# Side-chain replacements in a nanobody against a Chitinilyticum RNA-binding protein

The target, an RNA-binding protein from Chitinilyticum: MQIMITNLPSDASAESVTRLLHEELGLGAAHDITMAPGLGERVAALFSLDASDAAVHALIDKLNGYHWQGRTLGASHASMFKE

The starting nanobody (VHH): QVQLQESGGGLVQTGGSLRLSCKASGRISSNTLMAWSRQAPGKQREFVASIRWGDGSTYYSGSVKGRFTVSRDNAKETVYLQMNDLKPEDSAVYYCAAFIFYRYGGSPYVDYYWGRGTQVTVSS

Predicted complex (target, then binder):
């Protein structure tokens, strides 16, 4: 299942987001972390997690409002990026 | 590109209700995440609620869950925030945002758009 993190600082990288997911949040199974740049000062990231719907929803709830590197993050399911 | 216009802010007593609106103009797609955030003086901007345009899935911060409801009207390209049981700590400038995700050359991108904000003041 694919998840997106929004409102990341512009200097966030796949490496720093991987450390957030694996080390700070304990989600060692998170994989395929990809940055989504765009216009402005903020970026997003996409990642995959093989977990139950309930576990993914709980993670999204935790990420929404999570303070990290001076920003308050957002999150959502990213099924809109499926081909 | 997208332009966002919030309305519906104002002064209300504790326990009261307000309904905020955010009208989007421009390209809104199923890949758009619409969000409300707020910022009180001296505080960082905080997440309030969001809705996925494509399927209507909603997310709420713990501080507003059960009191606030985010909804959409696809025909009007408008997102609403119904705020009930308002408290003085809900006083803030409320911002609407659109996060538009797309692919170009197989790579994902996101564009962020923000409204100017609307003031909500809850008196005791």
């Amino acid at each position: 299942m694919q998840i997106m993190i929004t409102n990341l600082p512009s200097d966030a990288s796949a490496e720093s987001v991987t450390r957030l997911l694996h080390e700070e949040l304990g989600l060692g199974a998170a994989h395929d972390i990809t940055m989504a740049p765009g216009l402005g000062e903020r970026v997003a990231a996409l990642f995959s997690l093989d977990a139950s719907d309930a576990a993914v929803h709980a993670l999204i709830d935790k990420l929404n409002g999570y303070h990290w590197q001076g920003r308050t993050l957002g999150a959502s399911h990213a099924s809109m990026f499926k081909e | 590109q997208v332009q966002l216009q919030e309305s519906g802010g104002g002064l209300v007593q504790t326990g009261g209700s307000l309904r905020l609106s955010c009208k989007a103009s421009g390209r809104i797609s199923s890949n758009t995440l619409m969000a409300w955030s707020r910022q009180a003086p001296g505080k960082q901007r905080e997440f309030v609620a969001s809705i996925r345009w494509g399927d209507g899935s909603t997310y709420y911060s713990g501080s507003v869950k059960g009191r606030f409801t985010v909804s959409r009207d696809n025909a009007k390209e408008t997102v609403y925030l119904q705020m009930n049981d308002l408290k003085p700590e809900d006083s803030a400038v409320y911002y609407c945002a659109a996060f538009i995700f797309y692919r170009y050359g197989g790579s994902p991108y996101v564009d962020y758009y923000w409204g100017r904000g609307t003031q909500v003041t809850v008196s005791s």

The site spans several target strands and their neighboring loops and helices. The nanobody's CDR3 lies along target residues Thr34 to Leu46, CDR1 and CDR2 approach target Ser76 to Met80, and the framework meets target Asn64 and Thr72. Numbering is sequential along each chain and follows no antibody scheme.

All structures and effects on binding described here come from computation, not experiment. Each mutant is compared with its parent, the best design up to that point.

## Y102I

Per the model, binding after Y102I falls far below that of the parent. Tyr102 in CDR3 only grazes target Phe81, yet the isoleucine mutant cannot be placed reliably on the target. So slight a contact does not explain the loss. Tyr102 stays.

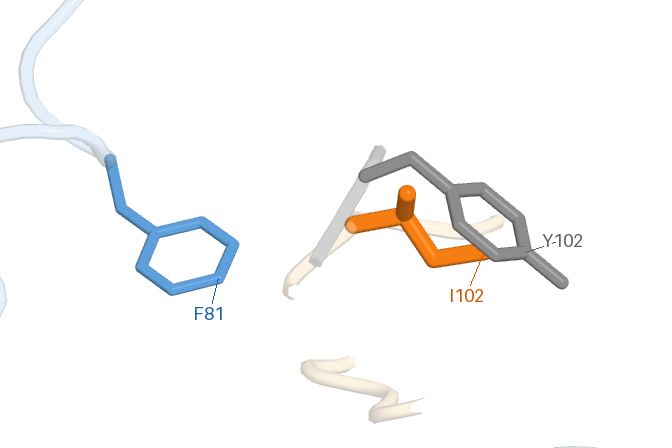
Y102I is laid onto the parent's pose, with the old side chain in gray, the new one in orange and target Phe81 in blue. Only one of the repeated predictions is pictured each time, with dashes for its possible hydrogen bonds; the text counts only contacts that most of the models share.

## Y109R

Predicted affinity for the Y109R mutant stays about the same. Arginine rests against target Pro37 as the CDR3 tyrosine does, suggesting that this contact needs no aromatic ring. The binder shifts, and its framework Phe47 trades target Asn64 for Ile60. The replacement is not kept.

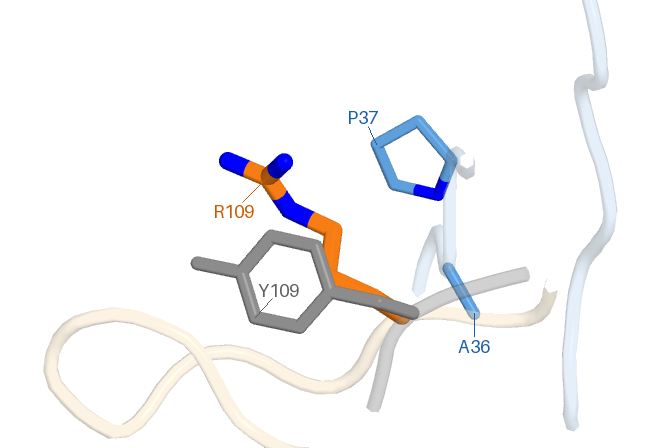
Y109R is shown beside target Ala36 and Pro37.

## Y109M/V110F

Under Y109M/V110F, the modelled affinity drops sharply. In the parent, CDR3 Tyr109 touches target Pro37, while Val110 makes a backbone-to-backbone hydrogen bond with that proline and sits against target Ala44. The mutant has no dependable pose and is discarded. Phenylalanine may be too bulky where the backbones meet, although its effect is not separated from that of methionine.

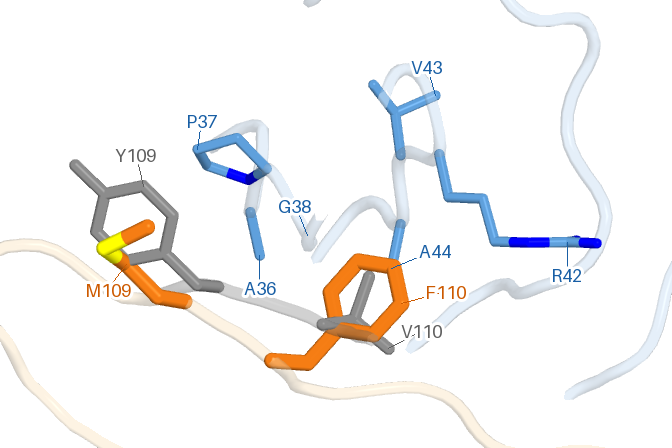
Y109M/V110F is shown with target Ala36 to Gly38 and Arg42 to Ala44.

## P108L

Computed binding after P108L moves steeply downward. Pro108 in CDR3 nestles against target Thr34, Ala36 and Leu46; with leucine, the binder's placement becomes uncertain. Proline's compact ring restricts the backbone, so it probably shapes the loop as well as fitting this patch. The parent stands.

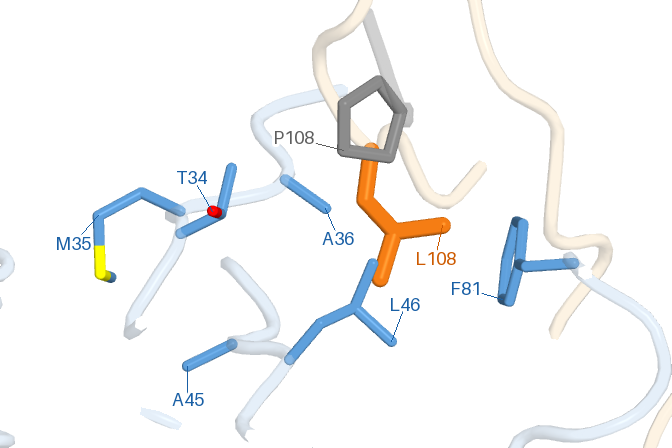
P108L is laid onto the parent's pose near target Thr34, Ala36, Leu46 and Phe81.

## F99L/R103N

Predicted affinity for F99L/R103N is essentially unchanged. In the parent's CDR3, Phe99 lies on target Thr6 and Arg103 brushes target Phe81. The mutant adopts a different pose, in which Leu99 meets target Leu46 and Asn103 has no consistent partner. The tie therefore says little about whether these residues are interchangeable in the original pose, and neither replacement is retained.

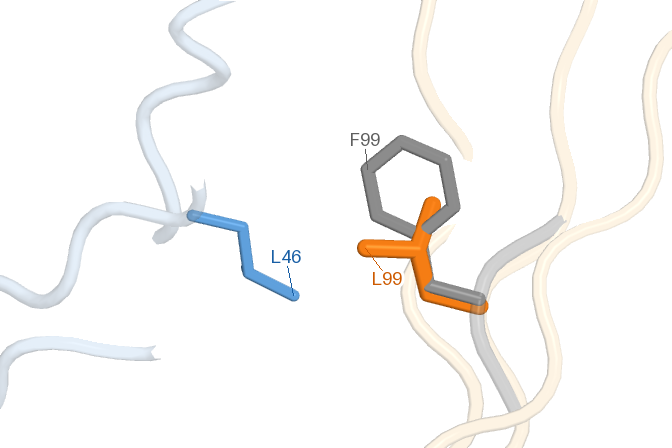
F99L is shown near target Leu46, with the parent laid onto the new pose.

## F101I/Y102L

Under F101I/Y102L, the expected affinity falls a long way. CDR3 Phe101 contacts target Met4, Met80 and Phe81, with binder Tyr102 at the edge of that hydrophobic cluster. Exchanging both rings for smaller aliphatic groups leaves no well-defined pose. This stretch may need aromatic side chains, but either replacement could be responsible, and both are dropped.

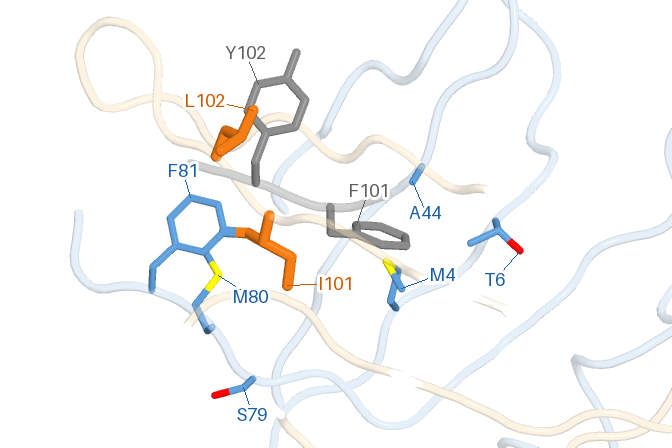
F101I/Y102L is shown with target residues including Met4, Met80 and Phe81.

## F101Y

Per the model, binding after F101Y moves upward. The CDR3 ring keeps target Phe81 but exchanges target Met4 and Met80 for Leu46. As the pose shifts, binder Leu33 takes up target Met80 and binder Asn31 gains a hydrogen bond to the backbone of target Lys82, while some packing elsewhere is lost.

The new hydroxyl has no evident hydrogen-bond partner on the target, so the benefit may come from the overall resettling. F101Y is carried forward.

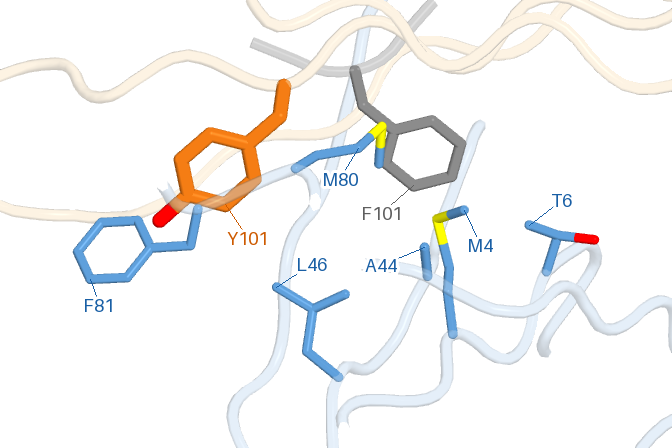
F101Y is shown with target residues including Met4, Leu46, Met80 and Phe81.

## Y113L

Predicted affinity for Y113L goes down relative to the new parent. Tyr113 in CDR3 lies against target Arg42, whereas leucine finds no lasting contact. Neighboring binder Tyr112 also loses its hydrogen bond to the backbone of target Val43. A broad ring suits arginine's flat guanidinium group and may steady this end of the loop, so Tyr113 remains.

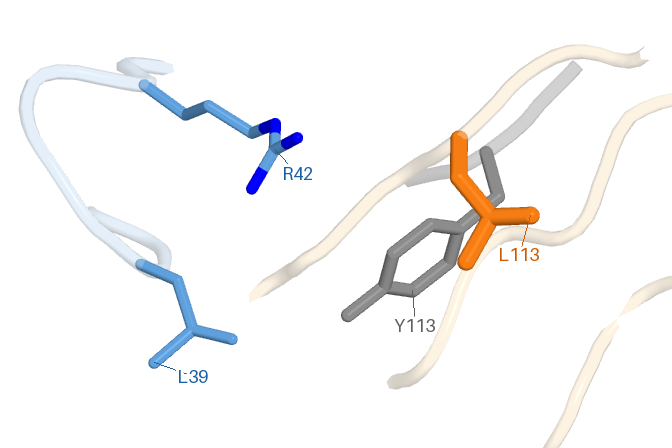
Y113L is shown beside target Leu39 and Arg42.

## Y112F/Y113F

Under Y112F/Y113F, the computed affinity moves far downward. Both CDR3 tyrosines touch target Arg42, and the Tyr112 side chain hydrogen-bonds to the backbone of target Asn7 and Val43. Removing just the two hydroxyls leaves no trustworthy pose. Loss of the bonds from position 112 is a plausible cause, though position 113 may contribute. The parent is kept.

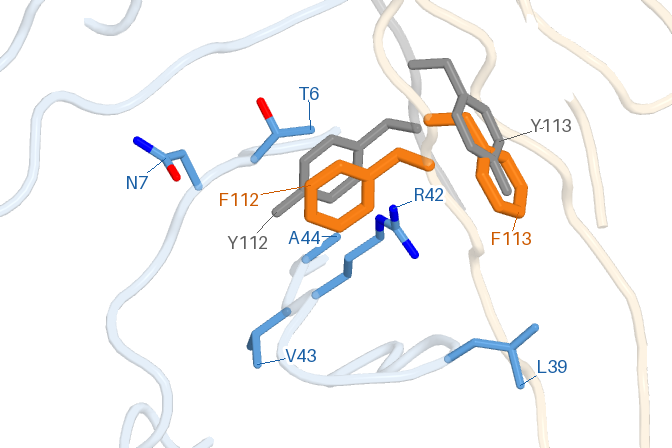
Y112F/Y113F is shown with target residues including Asn7, Arg42 and Val43.

## N31R

Modelled binding after N31R rises above that of the parent. Asn31 in CDR1 hydrogen-bonds to the backbone of target Lys82. Arginine instead bonds to the backbone of target Phe81 and also packs against that residue, a dual role suited to a long chain with a polar tip.

The pose shifts, letting framework Gln44 and Arg45 hydrogen-bond to target His67 and Thr72, respectively. Binder Phe47 loses a backbone bond to target Asp61, but binder Glu46 is no longer close to that aspartate's like charge. These distant changes may share in the gain. N31R joins F101Y in the parent.

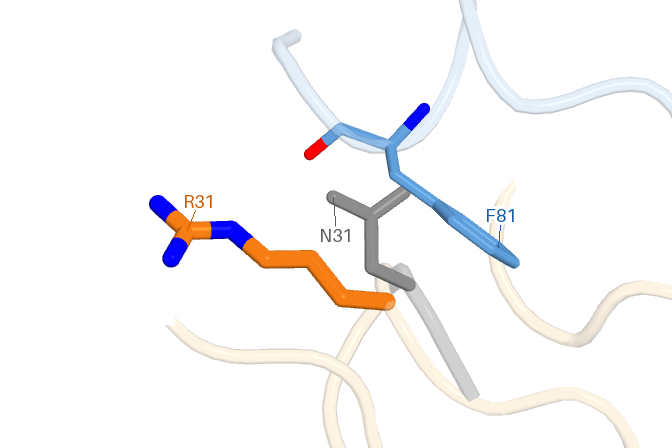
N31R is shown beside target Phe81, with the previous parent laid onto the new pose.

## R52N/Y112H

Predicted affinity for R52N/Y112H goes up by a large margin. In CDR2, Asn52 preserves arginine's hydrogen bond to the backbone of target His77 and its contacts with target Met80 and Phe81. It stops packing against His77 but adds a hydrogen bond to target Ser76.

In CDR3, His112 keeps tyrosine's bonds to the target backbone at Asn7 and Leu39, losing the one at Val43. It still lies against target Arg42 and Val43, and trades packing at Thr6 and Asn7 for Ala44. Binder Leu33 also gains target Met4.

The shorter polar side chains may allow a closer fit, but neither can be credited alone. Both are carried forward.

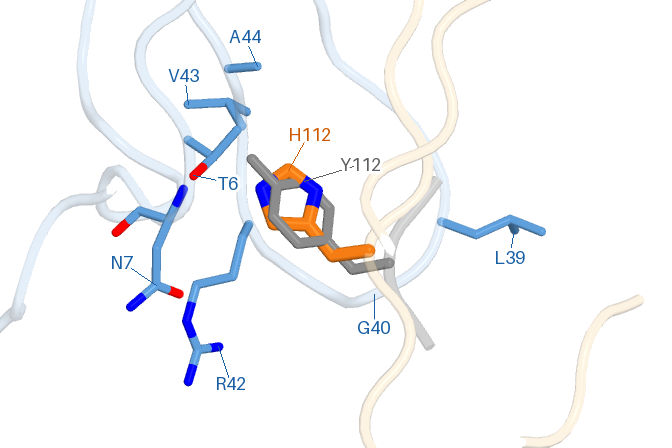
Y112H is shown with target residues including Asn7, Leu39 and Arg42 to Ala44.

## D55Y

Under D55Y, the expected affinity moves downward. Aspartate and tyrosine at this CDR2 position both touch target Met80, so the larger ring acquires no new partner. The contacts leave the decline unexplained, and Asp55 stays.

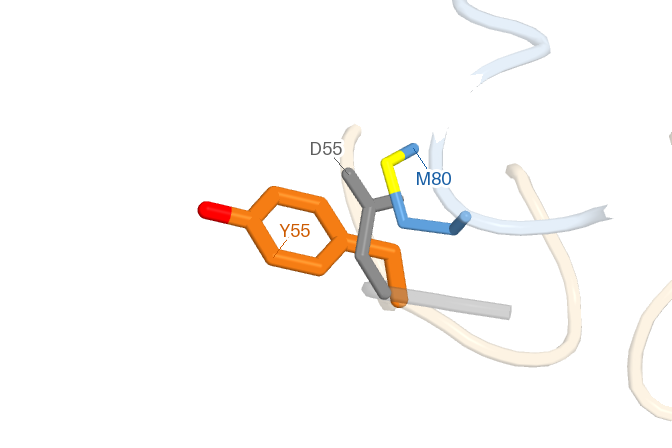
D55Y is shown beside target Met80.

## D111F

Per the model, binding after D111F is much weaker than the parent's. Asp111 in CDR3 lies against target Leu39 and hydrogen-bonds to its backbone. A phenyl ring cannot make that bond, and it ends up beside target Ser79 and Phe81 in a different pose. The aspartate probably helps hold the loop in register, and it is retained.

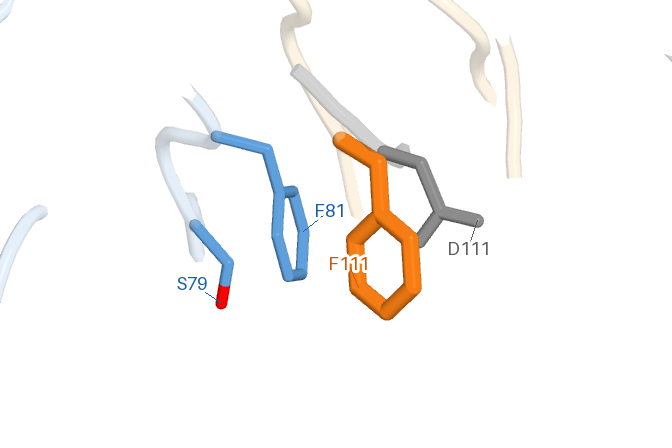
D111F is shown near target Ser79 and Phe81, with the parent laid onto the new pose.

## H112L

Predicted affinity for H112L goes down steeply. Leucine keeps only the contact with target Arg42, giving up the hydrogen bonds to target Asn7 and Leu39 and the packing against Val43 and Ala44. Binder Gln44, Arg45 and Tyr59 each lose a contact too. Together with the earlier phenylalanine mutant, this suggests that CDR3 position 112 needs a ring capable of hydrogen bonding. His112 remains.

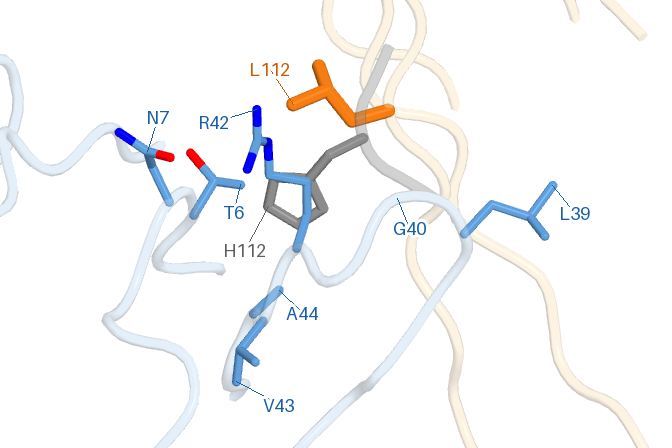
H112L is shown with target residues including Asn7, Leu39 and Arg42 to Ala44.

## N52Q

Under N52Q, the computed affinity hardly moves. Glutamine, one methylene longer, preserves the CDR2 amide's hydrogen bonds to target Ser76 and His77 and its contacts with Met80 and Phe81. Extra packing against the first two may be offset by binder Arg31 losing its bond to the backbone of target Phe81. The parent keeps Asn52.

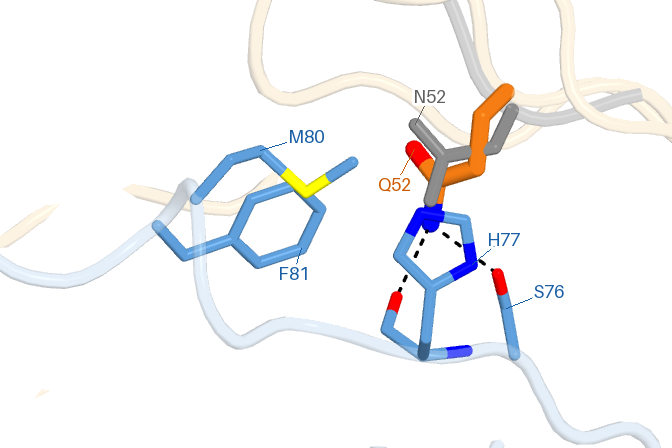
N52Q is shown with target Ser76, His77, Met80 and Phe81.

## F99W

Modelled binding after F99W moves downward. Phe99 in CDR3 touches target Thr6, and tryptophan extends further to target Asn7 and Arg42. Binder His112, however, loses its bond to the backbone of target Asn7 and its contact with target Val43, while binder Tyr59 loses its bond to the backbone of target His77. The indole seems to gain contacts by crowding a more useful neighbor, and it is not kept.

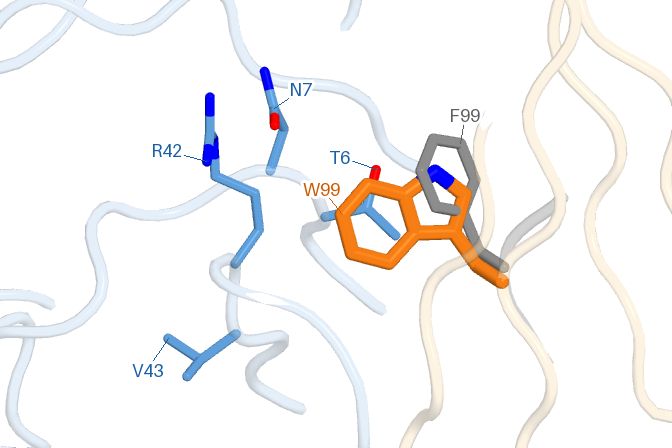
F99W is shown with target Thr6, Asn7, Arg42 and Val43.

## The resulting design

The best design carries N31R/R52N/F101Y/Y112H. It is predicted to bind far better than the starting nanobody, and its interface is modelled with confidence.

Its sequence is: QVQLQESGGGLVQTGGSLRLSCKASGRISSRTLMAWSRQAPGKQREFVASINWGDGSTYYSGSVKGRFTVSRDNAKETVYLQMNDLKPEDSAVYYCAAFIYYRYGGSPYVDHYWGRGTQVTVSS

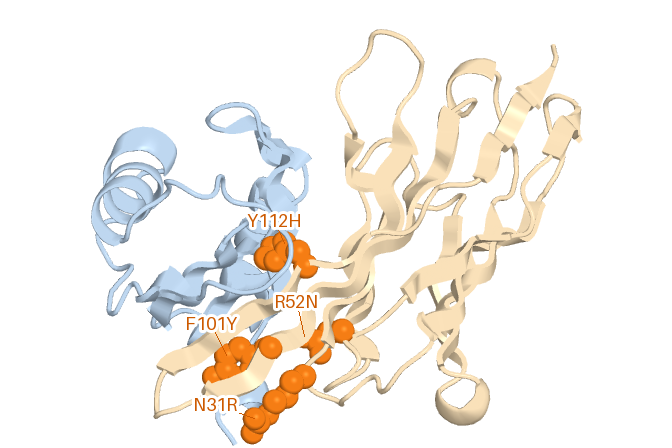
The final complex is shown with the target in pale blue, the binder in pale orange and the N31R/R52N/F101Y/Y112H side chains as orange spheres.

## What this target wants from a binder

The predictions favor a CDR3 that hydrogen-bonds to the target's exposed backbone at Asn7, Pro37 and Leu39. On the binder, that means compact Pro108 and Val110, an acceptor at Asp111 and a polar ring at 112, supported by Tyr113. Position 109 accepts arginine as well as tyrosine.

Around target Ser76 to Phe81, the predictions favor side chains that combine packing with polarity: arginine at binder position 31, either amide at 52 and tyrosine at 101. Binder Leu33, Tyr59 and framework residues 44, 45 and 47 extend the interface, although their preferences are untested.

The models disfavor added bulk at binder positions 55, 108 and 111, tryptophan at 99, and aliphatic replacements for the rings at 102, 112 and 113. Phenylalanine at 110 or 112 and isoleucine at 101 are also suspect, though each is seen only in a double mutant. Overall, predicted binding benefits more from well-placed polar groups than from extra hydrophobic surface.